# Antibody side chains at the surface of cold shock protein ScoF

The starting design is an antibody Fv that sits across an aromatic patch and the adjoining loops of ScoF, a bacterial cold shock protein. The structures and outcomes described here are computational predictions, and none has been tested experimentally.

Target: MAEGRIKKLTDKGFGFIDTGRGADMFFHMSNLEGVRFDDLREGQQVSYNPGRGPKGERAENVRPI

Starting design: VH: QVQLVQSGAEVKKPGSSVKVSCKASGGTFSFSIVSWVRQAPGQGLEWMGWIVPEVSLTNYAQKFQGRVIITADESSNTAYMELNSLKSEDTAVYYCAKYDLSALIDDDDDDDDGEFIWGQGTMVTVSS VL: DIVLTQTPLSLPVSLGDQASISCRSSQSLDELLYGNYLHWYLQKPGQSPKLLIYKISNRASGVPDRFSGSGSGTDFTLKISRVEAEDLGVYFCSQGGPLSPLTFGAGTKLELK

The predicted pose of the binder on its target:
Amino acid sequence: MAEGRIKKLTDKGFGFIDTGRGADMFFHMSNLEGVRFDDLREGQQVSYNPGRGPKGERAENVRPI
Amino acid sequence: QVQLVQSGAEVKKPGSSVKVSCKASGGTFSFSIVSWVRQAPGQGLEWMGWIVPEVSLTNYAQKFQGRVIITADESSNTAYMELNSLKSEDTAVYYCAKYDLSALIDDDDDDDDGEFIWGQGTMVTVSS
Amino acid sequence: DIVLTQTPLSLPVSLGDQASISCRSSQSLDELLYGNYLHWYLQKPGQSPKLLIYKISNRASGVPDRFSGSGSGTDFTLKISRVEAEDLGVYFCSQGGPLSPLTFGAGTKLELK
């Protein structure tokens, strides 16, 4: 379980988390938990699990904290 | 099928700037990362930076920070790389490469897993 | 920053030979967040790079099974079981995910003796 801050949001249901490690992490609203995508704000703190699937990394289990 | 078409070759003098364009044909830059990579003659590849056109989110290689500006116009499906204060060592072929972010959503383990699609390259020659 | 060192820089072969190209990273990739994002490309003169192997050992679409990749830690290898004329060119390893800074090896020129 990692923590980061929402860096960018799009109006198409995806965004990017500032991981604090010099790399941004992609997430899609299908991996968002406990809140609607439209209620997220840039700078908001989130918890997430890094997904290491065969197609590349994404944030999973994204939750506001 | 998406193809990336880059602007034509350029010859520049030291101290000037160059702006290379990269246009998506047969697709869009929606839901994409566009990376810029260069290759000096007889040398390897060197990453310069990337942009997410939809939100103008950029990341630049430290070597180019302060000299490179990567931009995009999503409505025209065109990305741009501008390199300022040119020197002779900036002589290279400049490539754009596109990655489809949808590859990061799909859990299917098939053989269309995300890969960069490369433009044809743009030769930039910097000489007196 | 990760540095990739390829050996050899030039690999003269005859058609039908087996070829082996090494890529060594400056630090172990096993424990890195993007560690398995090690890829191999072929570039022919006047062309853009073409992906051959992604994530160490997976062949990209349309790549013949005479190409194989392997490795872990700091040491990674591309093998061609029987070199054909179309395989000649410069091979690069790379490391990094699509949102990461990308690092490239200097290349290995596969050429006829």

Binder residues are labelled HC (heavy chain) or LC (light chain) and numbered sequentially along each chain; unlabelled residues belong to the target. CDR-H1, CDR-H2, CDR-H3 and CDR-L3 together cover Phe14, Phe16 and Phe26. HC Glu54 pairs with Lys12 at one edge, while the aspartate-rich CDR-H3 and nearby LC residues follow the loop from Arg52 to Arg58. Each trial modifies the current lead, initially this design, and is compared with it.

## The heavy-chain loops

The first trial, HC D106H, changes a CDR-H3 aspartate that only grazes Lys55 and Arg58. Computed binding is essentially unchanged, and the mutation is not kept. The histidine just brushes Arg58, suggesting that this side chain contributes little in the starting pose.

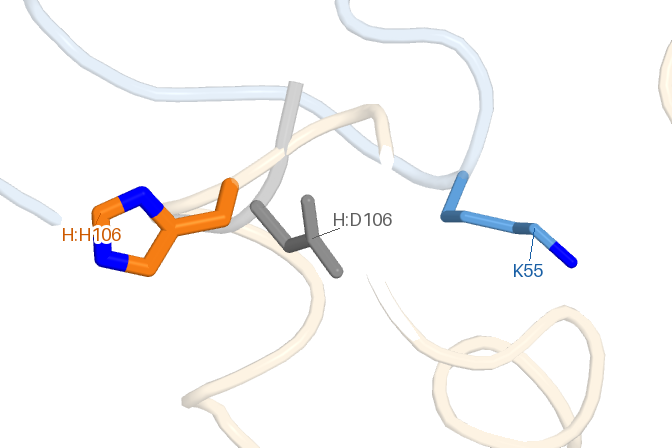
HC D106H beside Lys55, with the old side chain in gray, the new one in orange and target residues in blue. These views use one predicted model apiece and draw its polar contacts as dashes; the description keeps to bonds found in a majority of the models.

HC F31N replaces a CDR-H1 ring that rests against Phe14 and Phe26. Predicted binding stays about level, so the starting design remains the current lead. Asparagine keeps the Phe14 contact and hydrogen-bonds to Lys12, a polar gain that may offset the loss of Phe26.

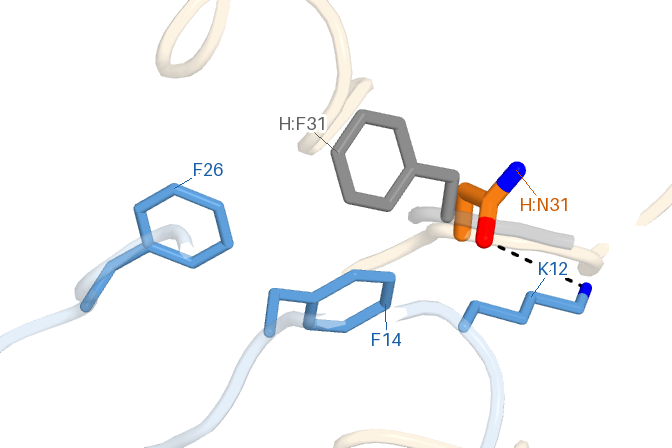
HC F31N with Lys12, Phe14 and Phe26.

HC A103P alters a CDR-H3 alanine lying at the fringe of Lys55. Computed binding goes up, and this variant becomes the current lead. The backbone at this position now hydrogen-bonds to Lys55, HC Leu104 leans against the same lysine, and HC Tyr99 engages Glu57. Proline restricts backbone rotation and may hold the loop in a shape that suits this surface.

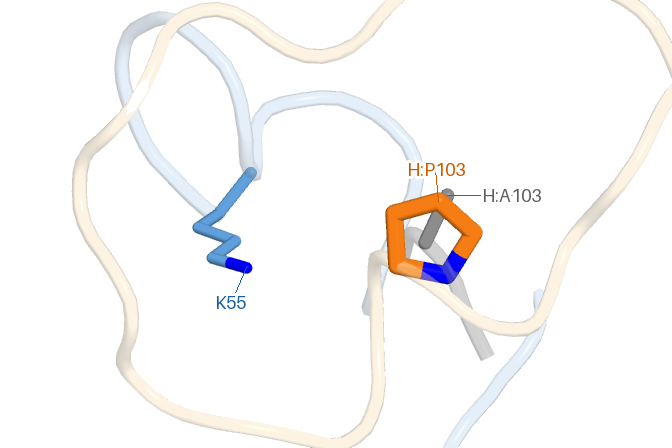
HC A103P with Lys55.

HC Y99N removes the CDR-H3 tyrosine that now lies against Glu57 and hydrogen-bonds to it. Predicted binding is much weaker, and the mutation is discarded. Asparagine finds no lasting partner, the pose shifts, and HC Pro103 and HC Leu104 both lose Lys55. The ring probably helps position the loop, beyond any contact of its own.

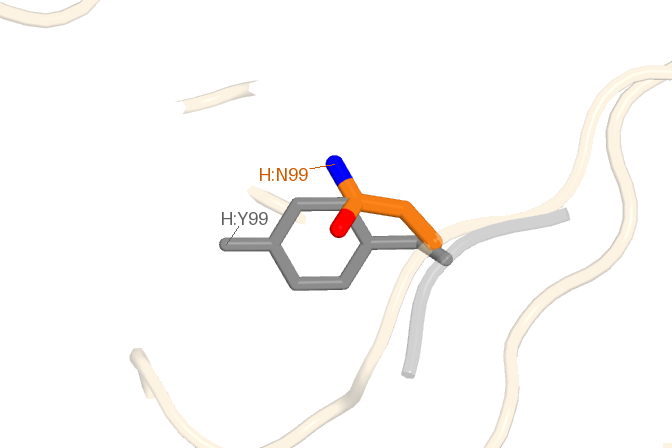
HC Y99N, with the old binder laid onto the new pose and no target residue near enough to draw.

The next trial combines HC E54F, HC I105S and HC D107S. In CDR-H2, the glutamate touches Phe14 and forms a salt bridge with Lys12; in CDR-H3, the isoleucine meets Phe26 and His28, and the aspartate pairs with Arg58. The set is strongly disfavored by the calculation and is dropped. Phenylalanine keeps only Phe14, and neither serine holds a contact. Lost charge pairing and lost hydrophobic cover could both be responsible.

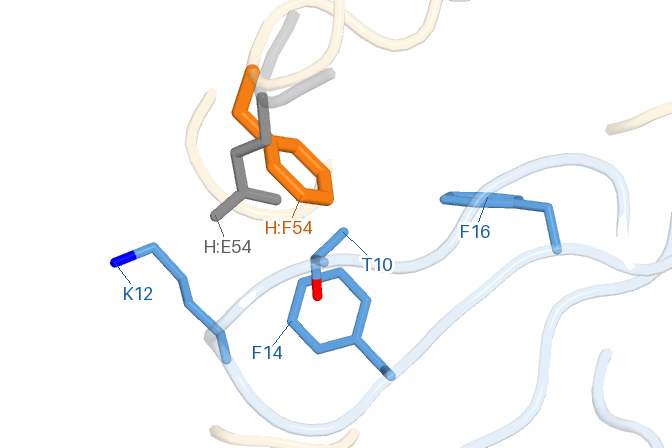
HC E54F with Thr10, Lys12, Phe14 and Phe16.

## Where the two chains meet the target

HC F31I, HC D113G and LC Y37D are tested together. In the current lead, the phenylalanine touches Phe14, the CDR-H3 aspartate has no stable partner, and the CDR-L1 tyrosine rests on and hydrogen-bonds to Glu57. The combination is expected to enhance affinity, and all three mutations are carried forward. Isoleucine retains Phe14, while glycine makes a main-chain hydrogen bond with Pro54, perhaps helped by its flexibility. LC Asp37 sits against Glu57 despite their like charges. No single mutation can be given the credit.

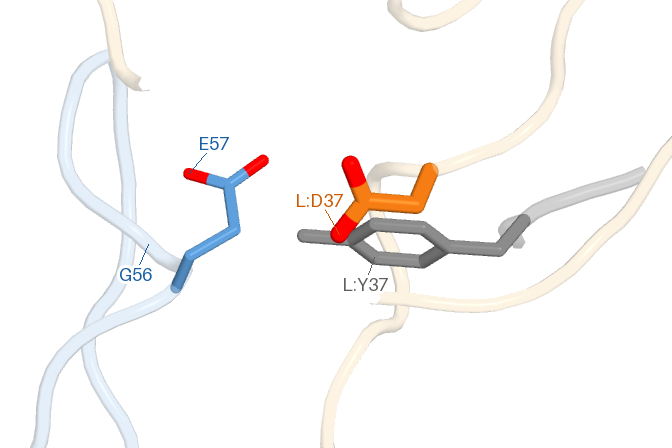
LC Y37D with Gly56 and Glu57.

Another trial joins HC D111Y, LC L33S and LC D37V. The CDR-H3 aspartate skims Pro54 and Lys55, the CDR-L1 leucine nestles among Thr19, Arg21 and Pro50, and LC Asp37 abuts Glu57. Computed binding goes down, leaving the current lead in place. Tyrosine settles against Pro54 and Lys55, but serine trades the leucine's packing for a backbone hydrogen bond to Tyr48, and valine loses Glu57. The light-chain losses may outweigh the tyrosine's gain.

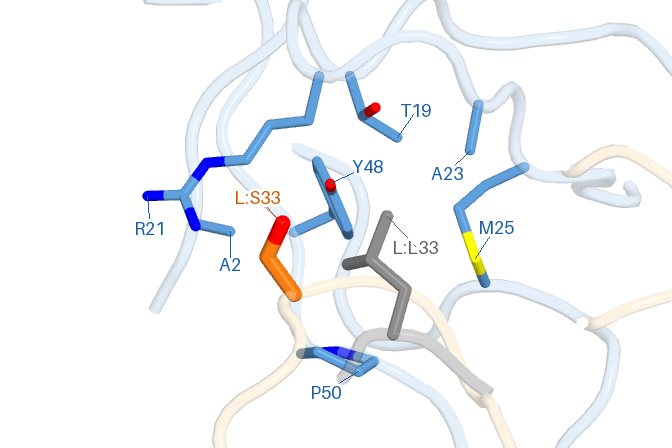
LC L33S with nearby residues including Thr19, Arg21, Tyr48 and Pro50.

HC D106S, LC L33P and LC L99Q follow. HC Asp106 by now has a salt bridge with Lys55 and backbone hydrogen bonds to Lys55 and Arg58. LC Leu33 touches Thr19, Arg21 and Pro50, while LC Leu99, in CDR-L3, spans Phe16, Asp24, Met25 and Phe26. Together the mutations are predicted to diminish binding sharply and are not retained. Serine keeps only the Arg58 bond, and proline scarcely reaches the target. Glutamine preserves a main-chain bond with Asp24 and adds a hydrogen bond to the Glu57 backbone, but leaves Met25 and both rings. Reduced hydrophobic packing is a plausible cause.

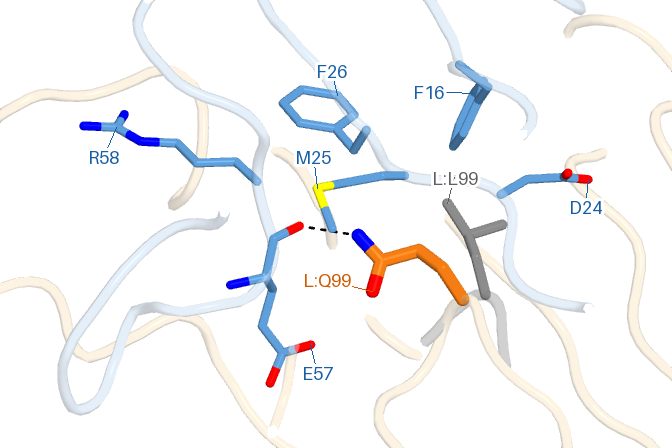
LC L99Q with Phe16, Asp24, Met25, Phe26, Glu57 and Arg58.

The trial of HC L57I, HC P103T and LC Y34T involves a CDR-H2 leucine touching Lys7, Lys8 and Phe16, the proline bonded to Lys55, and a CDR-L1 tyrosine that contacts Met25 and Glu57 and hydrogen-bonds to the Asp24 backbone. Predicted binding is far weaker, so the current lead stands. Isoleucine loses Lys7, and LC Thr34 keeps only Glu57. HC Thr103 still bonds to Lys55, but HC Leu104 slips off that lysine. Shorter reach and a looser CDR-H3 may both contribute.

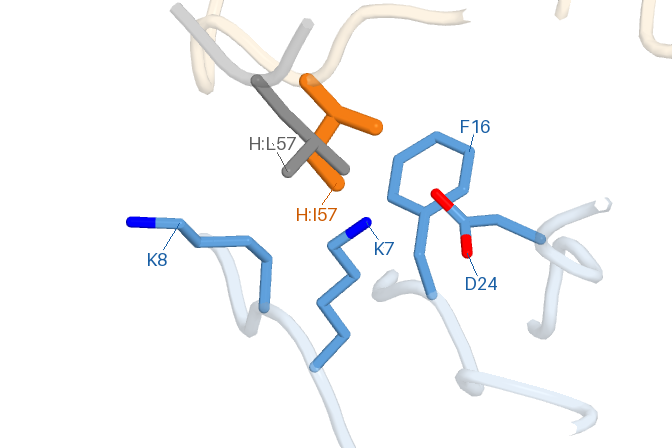
HC L57I with Lys7, Lys8, Phe16 and Asp24.

## The Lys12 edge and the Phe26 patch

HC E54R reverses the charge of a glutamate that pairs with Lys12 but also lies near Asp11. The mutation is expected to reduce affinity and is set aside. Arginine forms a salt bridge with Asp11 while facing the positive charge of Lys12. Of these two neighbors, the lysine appears to be the more valuable partner.

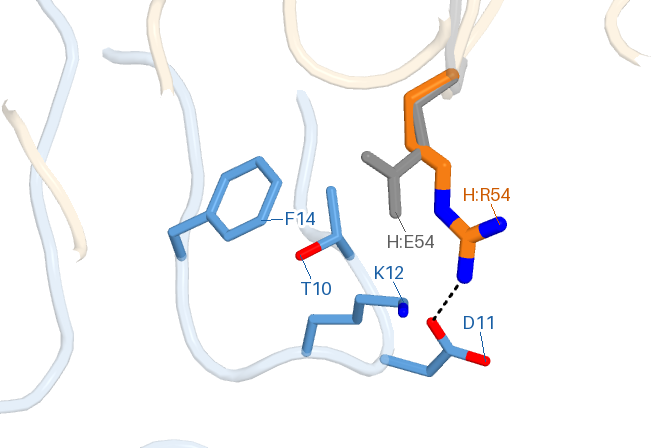
HC E54R with Thr10, Asp11, Lys12 and Phe14.

HC L104I changes the branching of a leucine that contacts Phe26, Lys55, Glu57 and Arg58. Computed binding goes down, and leucine is retained. Isoleucine keeps Phe26, Lys55 and a backbone bond to Arg58 and picks up Gly56, but no longer lies against Glu57 or Arg58. Shape seems to matter here as well as hydrophobicity.

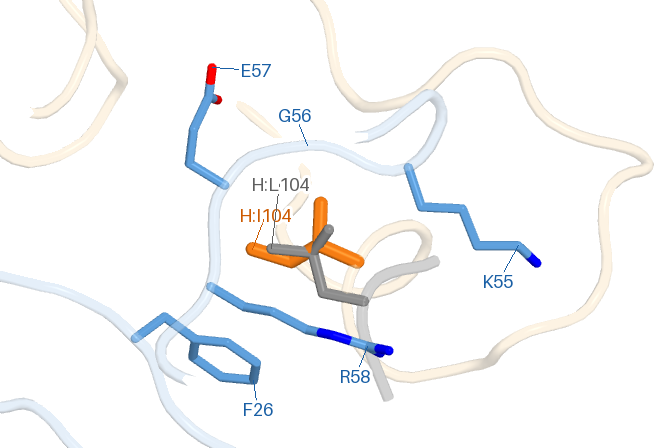
HC L104I with Phe26, Lys55, Gly56, Glu57 and Arg58.

HC E54D, HC D109S and LC D30S shorten the acid between Asp11 and Lys12 and replace two aspartates, in CDR-H3 and CDR-L1, that lack steady contacts. The calculation favors this set, which becomes the current lead. HC Asp54 keeps the Lys12 salt bridge, touches Phe14 and no longer crowds Asp11. HC Ser109 gains a backbone hydrogen bond to Lys55, whereas LC Ser30 stays clear of the target. Relief of charge repulsion may help, although the mutations are not tested separately.

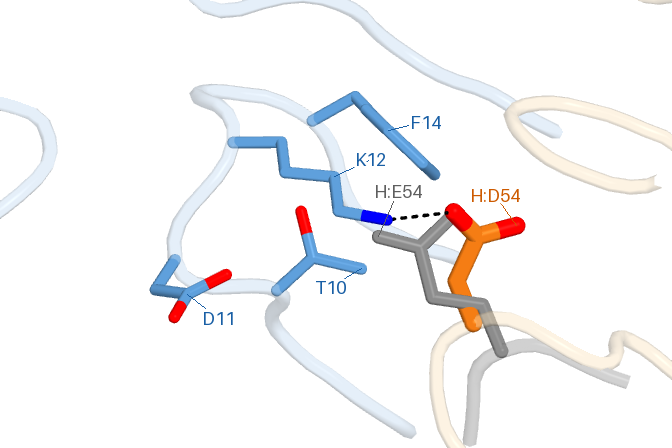
HC E54D with Thr10, Asp11, Lys12 and Phe14.

HC I105S, now tried alone, replaces the isoleucine covering Phe26 and His28. Predicted binding is weaker, and the mutation is rejected. Serine touches His28 but not Phe26, and the bond from HC Ser109 to Lys55 disappears. A small polar group is probably a poor substitute for nonpolar bulk against the ring.

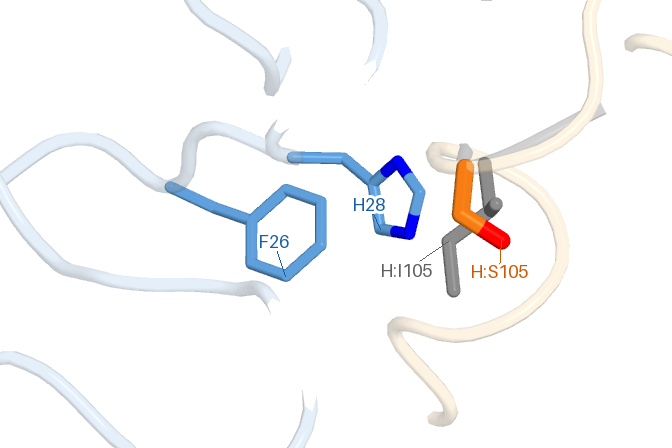
HC I105S with Phe26 and His28.

HC P103K, HC L104A and LC L33K change the proline bonded to Lys55, the leucine bridging Phe26 and the Lys55–Arg58 loop, and the leucine now resting on Thr19 and Met25. Computed binding goes down steeply, and none is kept. HC Lys103 preserves the backbone bond, but alanine loses side-chain packing with Lys55 and Arg58, and LC Lys33 makes no stable contact. Thinner packing under both chains is a likely explanation.

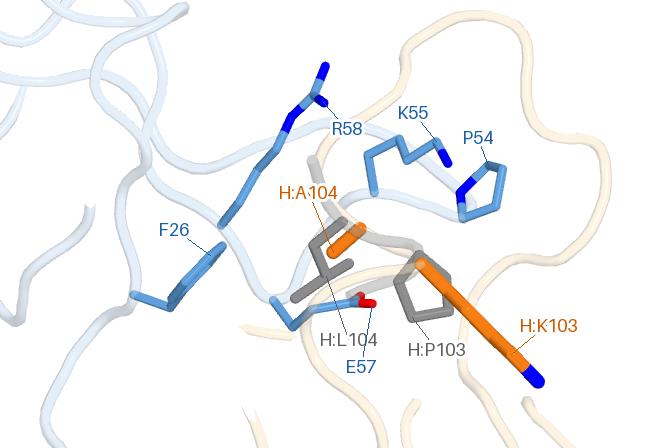
HC L104A and HC P103K with Phe26, Pro54, Lys55, Glu57 and Arg58.

## Around Asp24 and Glu57

LC D37K puts a positive charge in place of the aspartate lying against Glu57. This is predicted to diminish binding, so the aspartate stays. Lysine does form a salt bridge with Glu57, and the contacts do not explain the decline. One possibility is that the nearby LC Lys55, in CDR-L2, already satisfies that charge.

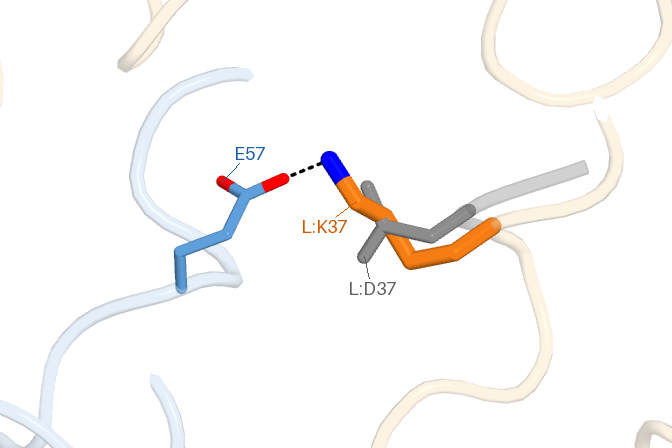
LC D37K with Glu57.

HC Y99N, HC P103M and LC L99S are combined next. The tyrosine now only brushes Glu57, the proline bonds to Lys55, and the leucine spans Phe16, Asp24, Met25 and Phe26. Predicted binding is much weaker, and the current lead is unchanged. Asparagine again lacks a partner, methionine keeps the backbone bond, and serine is left with a hydrogen bond to the Asp24 backbone. HC Y99N was damaging alone in an earlier lead and could account for much of the loss, with uncovered aromatic surface possibly adding to it.

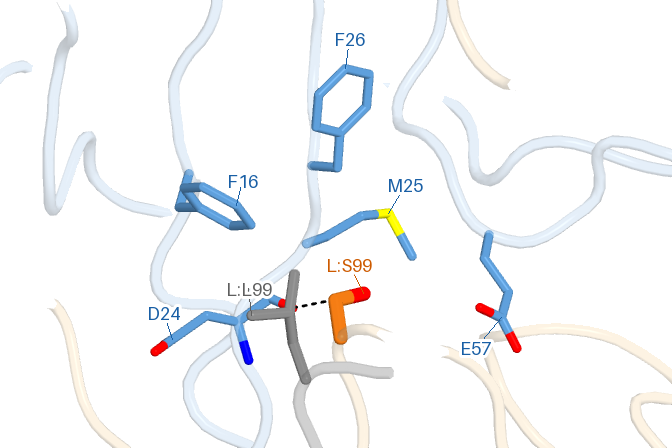
LC L99S with Phe16, Asp24, Met25, Phe26 and Glu57.

LC Y34F removes the hydroxyl from the tyrosine that hydrogen-bonds to the Asp24 backbone and lies against Met25 and Glu57. The mutation is disfavored by the calculation and is not adopted. Phenylalanine keeps Met25 and Glu57 and adds Pro50, but cannot make the hydrogen bond, which suggests that the hydroxyl is a useful anchor.

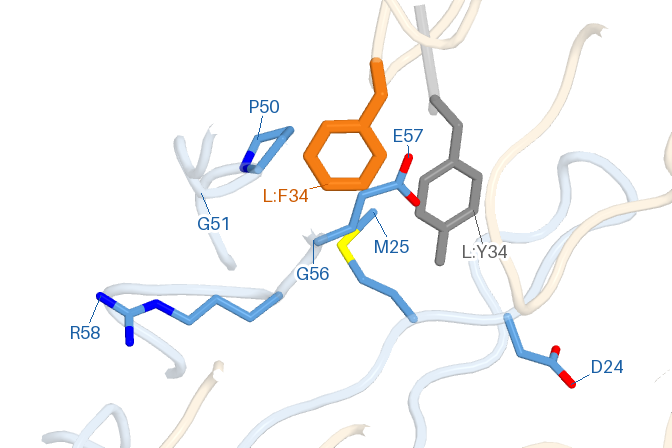
LC Y34F with surrounding residues including Asp24, Met25, Pro50 and Glu57.

## What ScoF asks of a binder

The best design carries HC F31I, E54D, A103P, D109S and D113G, with LC D30S and Y37D. Its predicted binding is far stronger than that of the starting design, and its interface is modelled with confidence.

Final design: VH: QVQLVQSGAEVKKPGSSVKVSCKASGGTFSISIVSWVRQAPGQGLEWMGWIVPDVSLTNYAQKFQGRVIITADESSNTAYMELNSLKSEDTAVYYCAKYDLSPLIDDDSDDDGGEFIWGQGTMVTVSS VL: DIVLTQTPLSLPVSLGDQASISCRSSQSLSELLYGNDLHWYLQKPGQSPKLLIYKISNRASGVPDRFSGSGSGTDFTLKISRVEAEDLGVYFCSQGGPLSPLTFGAGTKLELK

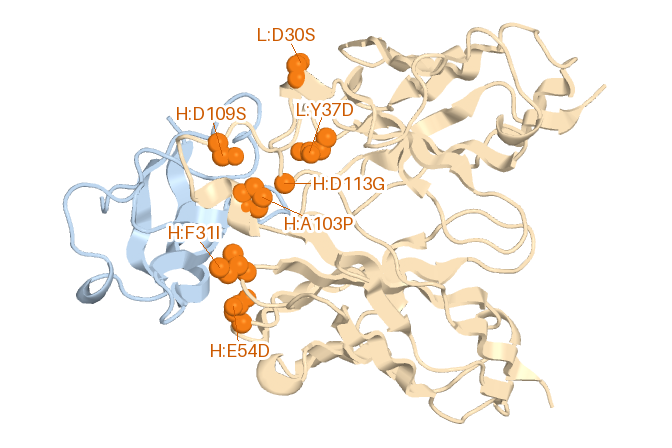
The final complex, with the target in pale blue, the binder in pale orange and side chains that differ from the start as orange spheres.

The predictions favor aliphatic cover over the target's aromatic patch, especially leucine at HC 104 and isoleucine at HC 105 against Phe26. Leucines at LC 99 and LC 33 also appear useful, though they were changed only in combinations. HC 31, beside Phe14, seems more tolerant.

Around this core, the calculations prefer proline at HC 103 and tyrosine at HC 99, probably to shape CDR-H3, whose backbone bonds to Lys55 and Arg58. They also favor tyrosine at LC 34, with its hydroxyl reaching the Asp24 backbone, and an acid at HC 54 facing Lys12.

The changes they disfavor are small or polar replacements at the hydrophobic contacts, loss of either tyrosine, and positive charge at HC 54 or LC 37. At those last two positions, predicted affinity falls even though a new salt bridge forms.